# A minibinder against an Xre/MbcA/ParS-like antitoxin

The target was a bacterial protein containing an antitoxin Xre/MbcA/ParS-like toxin-binding domain, and the chain used may be only one domain of it.

Target sequence: MEAKVDEKLQQGPNPRSKQGRAALAGMITELFKHWQLSTTDQMALLGLSEKARTTLMRYRNKEPLADNRDLLDRVGNLLAIHRSLRILFPKNNDLVYKWITLPNKAFNDKTPVQVIRENGFLGLLTVKRYLNFQRGQ

Starting 87-residue minibinder: SLLQQLRRLSSLVISFADNGEDDEAKEAFFKFKKVYLELLGVEDDGNNFLEIVLAAKKVKAKGRKVGVKAEDFKDMRFILNGDDDDQ

The predicted pose of the binder on its target:
């Protein structure tokens, strides 16, 4: 069956659209709530400065994420981290949500949040990569 | 690729549902679900996750509209007990 006549005109949801970025704001701030992160840690994970507290409050109200590559890349990788945790700990929802704030010997007894704060986006990729290896890729 | 299949299937669910073709929309929904669950198990590109979760959110909304049963959304949750759940 030829079902592609209008594929370019019938695109799936666009993460960079205003509606997409609003949905993503809701998702990531809900995830941070389950992770029980401080406001300062939430801002750090999103790469926001200490002066961007109002911006974070707007995201909590499901206003669109800013349309910038660094922010969207961070959000996508944080969602990927969450998915990896669900795969690794399918019977332990408490650990799925606590893991990101627990000290970890692989990170020299730092928490994954601390790794991300101290190393920026590279720290975020380090945590994601660690979880990918733990999944037995 | 699984991501290309996901994009195509999400468009089909949306189009069929918007045109009132409920049976066709349901068929596309279950094909989407299969690809979505497989893709979640293997995908690790952060930017692709943005598309995956948004596609799933929209397809779930259309599935509810055309009468997909609540039990068929249960294993599609991305955030456990979160706002983007099907509840």
């Amino acid at each position: 069956m030829e079902a592609k006549v209008d594929e370019k005109l019938q695109q799936g949801p666009n993460p960079r659209s205003k509606q997409g970025r609003a949905a993503l704001a809701g998702m990531i701030t809900e995830l941070f709530k389950h992770w029980q992160l401080s406001t300062t840690d939430q801002m750090a994970l999103l790469g926001l400065s200490e002066k961007a507290r109002t911006t974070l409050m707007r995201y909590r109200n499901k206003e669109p994420l800013a349309d910038n590559r660094d922010l969207l890349d961070r959000v996508g990788n944080l969602l990927a981290i969450h998915r990896s945790l669900r795969i690794l700990f399918p019977k332990n929802n408490d650990l799925v949500y606590k893991w990101i704030t627990l000290p970890n010997k692989a990170f020299n007894d730092k928490t994954p949040v601390q790794v991300i704060r101290e190393n920026g986006f590279l720290g975020l990729l380090t945590v994601k990569r660690y979880l990918n290896f733990q999944r037995g890729q | 690729s699984l991501l290309q299949q996901l994009r195509r299937l999400s468009s089909l669910v949306i189009s069929f549902a918007d045109n009132g073709e409920d049976d066709e929309a349901k068929e596309a929904f279950f094909k989407f679900k299969k690809v979505y669950l497989e893709l979640l198990g293997v995908e690790d590109d952060g930017n692709n996750f943005l598309e995956i979760v948004l596609a799933a959110k929209k397809v779930k909304a259309k599935g509810r509209k055309v009468g997909v049963k609540a039990e068929d959304f249960k294993d599609m949750r991305f955030i456990l007990n979160g706002d983007d759940d099907d509840q």

The site on the target was mostly helical. It included a nonpolar patch around L24, M27 and L79, a loop carrying P13 and P15, and the basic residues R83, R86, K128 and R135. Nothing was measured: all structures and outcomes here were computed predictions. Each variant was compared with the parent sequence, meaning the best design up to that point.

## Helix 3 and the C-terminal loop

The first variant carried V53→L and A55→M in binder helix 3, where V53 had rested on target M27 and A55 on target P13. The predicted affinity conferred by the pair trailed that of the parent sequence by a wide margin. No reliable bound arrangement emerged. The larger side chains may have crowded the interface, though neither was tested alone.

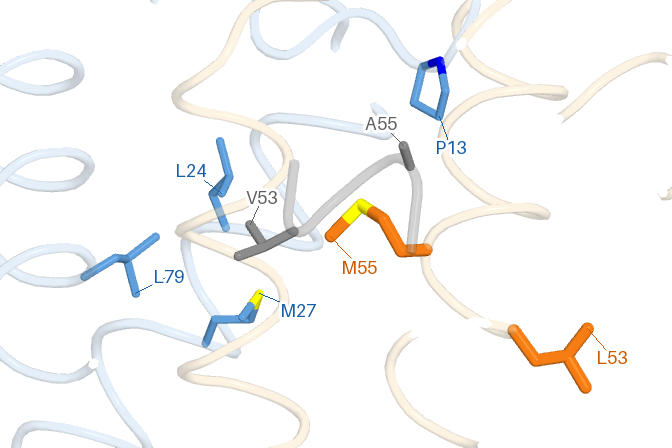
V53→L and A55→M overlaid on the parent pose, with old side chains gray, new ones orange and target P13, L24, M27 and L79 blue. Only one of the repeated predictions is pictured each time, with dashes for its possible hydrogen bonds; a bond that most other predictions lack is treated as absent in the text.

K69→P changed a binder loop residue with no consistent target contact. It came with L80→E in the C-terminal loop, where the leucine had lain against target R86, N93 and Y97. This binder was predicted to greatly underperform the parent sequence, and its placement on the target was uncertain. A charge replacing a packed leucine was one plausible cause, and a backbone restricted by proline another.

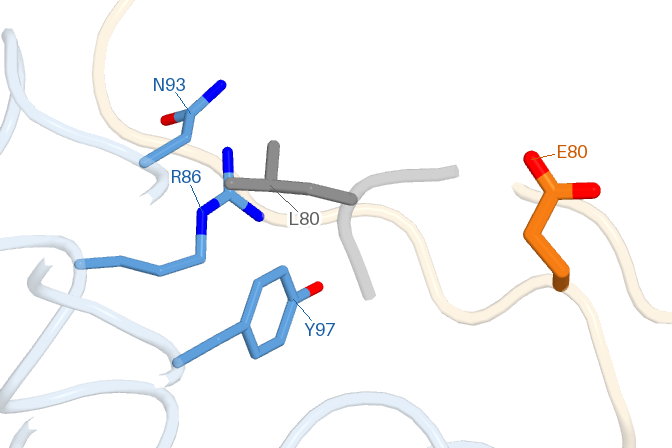
L80→E overlaid on the parent pose, beside target R86, N93 and Y97.

## Helix 2 and the link to helix 3

D44→H replaced a loop aspartate that hydrogen-bonded to target N132 and, through its backbone, K128, while V53→F replaced the valine on target M27. With both applied, modelled binding was sharply reduced, and no dependable pose was found. Losing an acid near basic target residues could have contributed, as could fitting a ring into a valine's space.

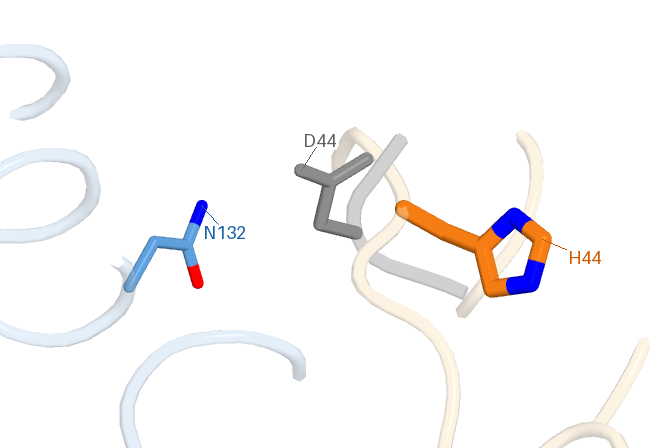
D44→H overlaid on the parent pose, near target N132.

L40→E altered a helix 2 leucine that met target R83 through both packing and a backbone hydrogen bond, and D44→N neutralized the aspartate bonded to target N132. The computed affinity fell below that of the parent sequence. Binder E40 lay against target R83 and I87, with its backbone bonded to R135. Binder N44 kept the bond to target K128 but lost N132, and the backbone of binder F78 let go of target R86. An acid at position 40 apparently did not make up for these losses.

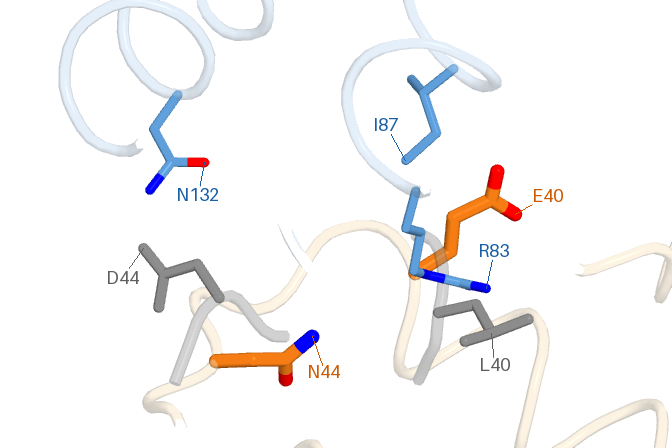
L40→E and D44→N with target R83, I87 and N132.

G41→Q and G46→T gave side chains to two binder glycines. G41, in helix 2, had made a backbone hydrogen bond to target R135, while G46, in helix 3, had only grazed target G76, N77 and K128. This binder outperformed the parent sequence in predicted binding, and both mutations were carried forward. Q41 kept the backbone bond and reached target I87, and T46 settled against target G76. Elsewhere, the backbone of binder E43 bonded to target R83, though binder D44 lost its hydrogen bonds to the target. Added packing or steadier helices may have explained the gain, since glycine tends to destabilize a helix.

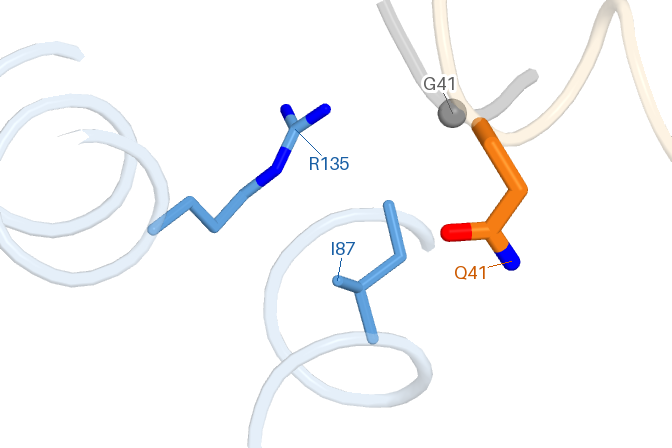
G41→Q with target I87 and R135.

## The surface around target L79 and R83

F49→Y added a hydroxyl to a helix 3 ring seated on target L79, A80 and R83, and L80→M replaced the binder leucine now held against target H34 and Y97. With these applied, binding was expected to be much weaker. Y49 hydrogen-bonded to the backbone of target L79 but no longer touched R83. M80 moved to target E30, giving up the packing and backbone bonds at H34 and Y97. The new hydrogen bond probably could not offset the displaced loop.

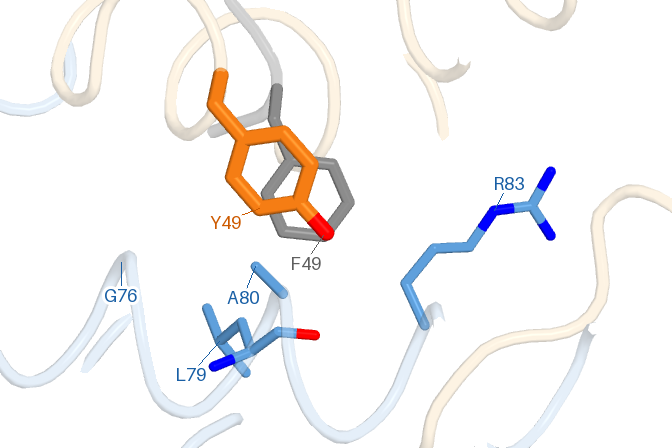
F49→Y with target G76, L79, A80 and R83.

T46→G removed the threonine touching target G76, and F49→M put a flexible chain in place of the ring on target L79, A80 and R83. The predicted affinity exceeded that of the parent sequence, and this variant became the new parent. M49 kept the ring's partners, while G46 again only brushed the target. Binder D44 formed salt bridges with target R83 and R135 and recovered its backbone bond to K128. The slimmer residues may have let that loop settle against the basic patch, although their separate contributions were unresolved.

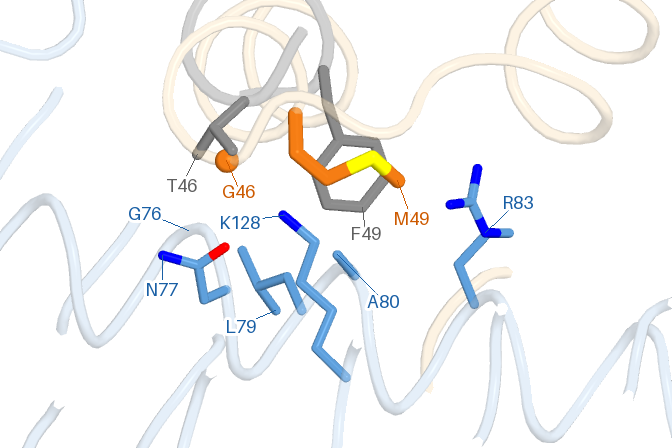
F49→M and T46→G with target G76, N77, L79, A80, R83 and K128.

## The loops and the middle of helix 3

D44→R reversed the charge paired with target R83 and R135, while F78→S removed a binder loop ring lying on target L79, H82 and R83. This binder fell far short of the parent sequence in modelled binding and could not be placed with confidence. Charge repulsion and lost nonpolar packing were both likely causes.

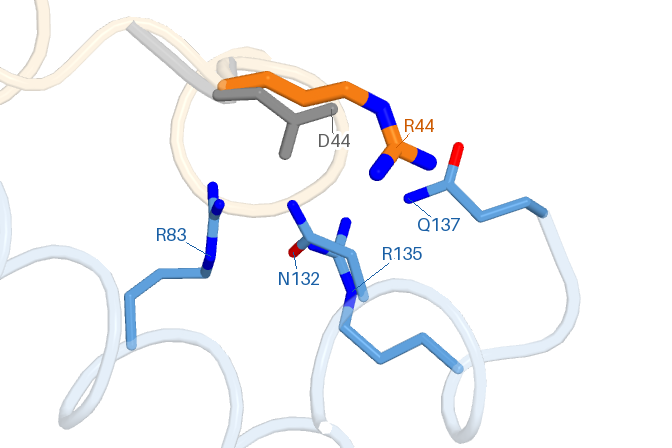
D44→R overlaid on the parent pose, near target R83, N132, R135 and Q137.

N81→Y and D83→Y lay in the binder's C-terminal loop, where N81 had skimmed target E30 and D83 had no lasting partner. With both applied, predicted binding was roughly maintained, and the parent sequence was kept. Y81 packed against target H34, N93 and Y97, while Y83 found no stable contact. The contacts did not explain why the extra packing brought no gain.

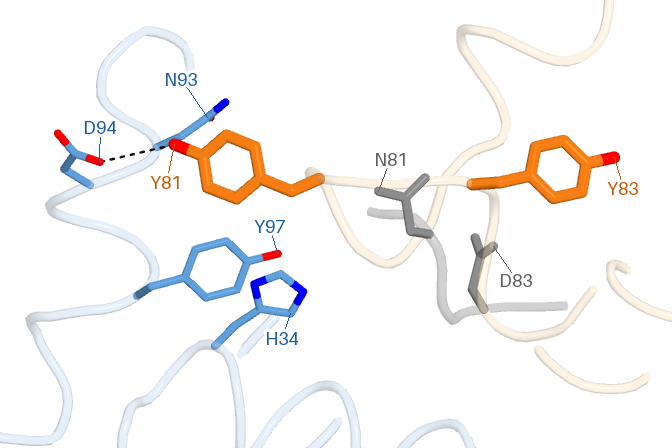
N81→Y and D83→Y near target H34, N93, D94 and Y97, with the parent overlaid on the new pose.

In the same loop, I79→N replaced an isoleucine on target M27, and G82→R a glycine in faint contact with target E30. The expected affinity trailed that of the parent sequence. N79 left M27 to touch target H34 and hydrogen-bond to Y97. R82 formed a salt bridge with target E30 but also sat near the positive K33. These polar contacts seemed a poor exchange for nonpolar packing.

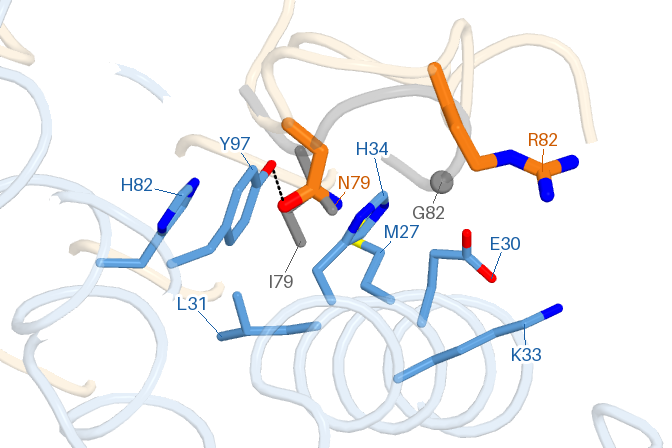
I79→N and G82→R with target M27, E30, K33, H34 and Y97.

In helix 3, V53→Q changed the valine on target M27, and L54→F the leucine on target P13, P15, G20 and L24. This binder approximately matched the parent sequence in computed binding and was not adopted. Q53 still touched M27, while F54 left L24 and spread to target N14, Q19 and A23. Binder D44 lost its salt bridges but bonded to target N132, so gains and losses may have cancelled.

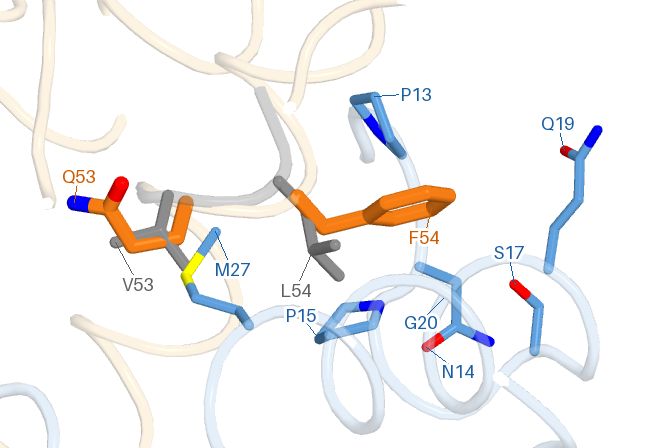
L54→F and V53→Q with target P13, N14, P15, Q19, G20 and M27.

F78→L and I79→N altered neighboring binder residues, the first packed against target L79, H82 and R83, the second against M27. With this pair applied, predicted binding was reduced. L78 shifted to target R86, and N79 scarcely reached target H82. Binder L80 moved onto target L79 and H82, while binder R77 lost its backbone bond to R86. The loop apparently rearranged without fully replacing its original packing.

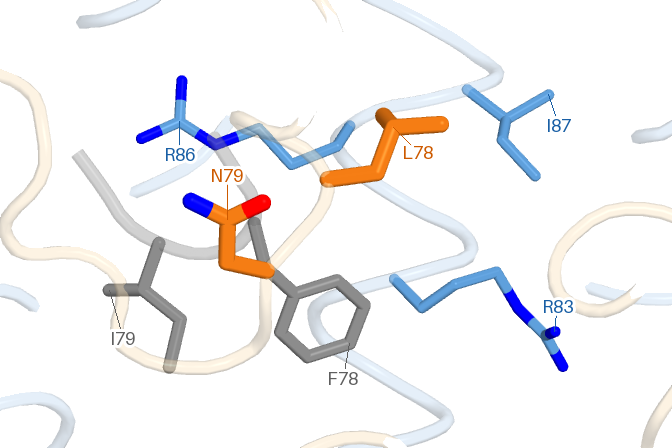
F78→L and I79→N near target R83, R86 and I87, with the parent overlaid on the new pose.

## The target's basic patch and proline loop

Q41→I replaced the glutamine on target I87, and G82→D the glycine just within reach of target E30. The modelled affinity about equalled that of the parent sequence, which was retained. I41 lost the I87 contact but kept the backbone bond to target R135, and D82 remained marginal. Binder D44 exchanged its salt bridge to target R135 for one to K128. This suggested that touching I87 was dispensable.

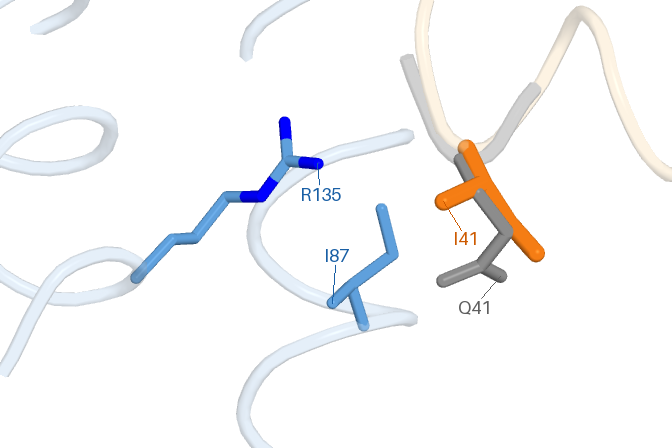
Q41→I with target I87 and R135.

D44→Y removed the acid bridging target R83 and R135, and L54→N put an amide where leucine had covered target P13, P15, G20 and L24. This binder was predicted to bind far less well than the parent sequence, and it yielded no trustworthy pose. Loss of charge pairing, loss of nonpolar contact or both could have been responsible.

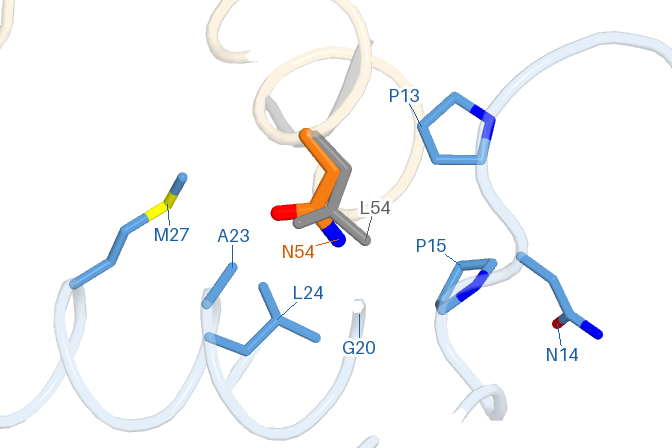
L54→N overlaid on the parent pose, near target P13, P15, G20 and L24.

E51→W changed a helix 3 residue that lightly touched target P13 and P15, and N81→H changed the loop residue skimming target E30. With both applied, expected binding was about the same, and neither was kept. W51 covered target G12, P13 and P15 and hydrogen-bonded to the P13 backbone, while H81 bonded to target N93. Why these additions made so little difference was unclear.

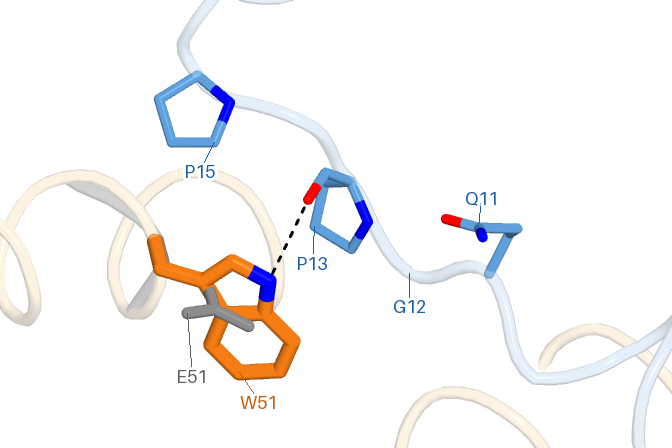
E51→W with target Q11, G12, P13 and P15.

L40→F and R77→K changed binder residues whose backbones hydrogen-bonded to target R83 and R86, respectively. The predicted affinity lagged far behind that of the parent sequence. The binder took a different pose, in which neither new residue held a contact with the target. Lost backbone bonds did not reveal which side chain had prompted the move.

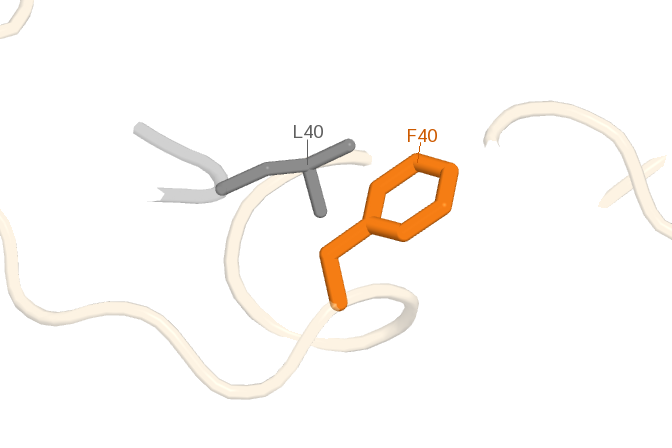
L40→F with the parent overlaid on the new pose and no target residue close enough to draw.

## The whole interface

The best design was the variant produced by T46→G and F49→M. Because position 46 had reverted, it differed from the start only by G41→Q and F49→M, yet its predicted binding was far better.

Final sequence: SLLQQLRRLSSLVISFADNGEDDEAKEAFFKFKKVYLELLQVEDDGNNMLEIVLAAKKVKAKGRKVGVKAEDFKDMRFILNGDDDDQ

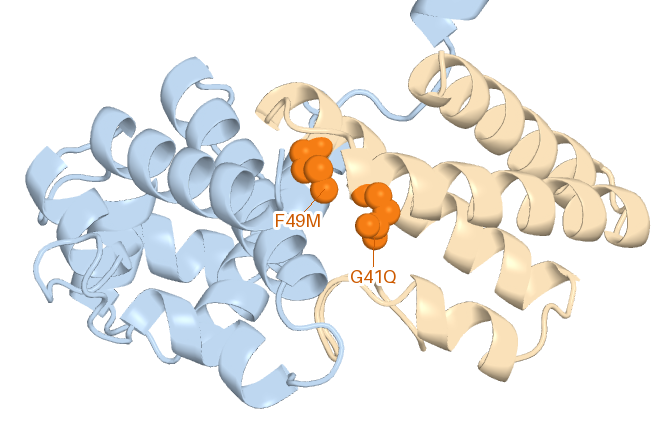
The final complex, with the target pale blue, the binder pale orange and the side chains changed by G41→Q and F49→M as orange spheres.

The predictions favored a largely nonpolar face on binder helix 3. M49 lay on target L79, A80 and R83, with glycine nearby at binder position 46. The unmutated L50 covered target L24, L72 and V75, V53 met target M27, and L54 met the target's proline loop. Glutamine at 53 with phenylalanine at 54 was tolerated.

Around this face, they favored aspartate at binder position 44 opposite target R83 and R135, and glutamine or isoleucine at 41. They also favored keeping the hydrophobic F78, I79 and L80 in the binder's C-terminal loop, along with the backbone-bonded L40 and R77.

Since mutations came in pairs, the cautions were inferences. The predictions argued against removing the charge at binder position 44, making positions 78 to 80 polar, shortening 54 to a polar residue, or putting larger hydrophobic side chains at 53 and 55. Extra aromatic contacts from positions 51 and 81 brought no predicted benefit.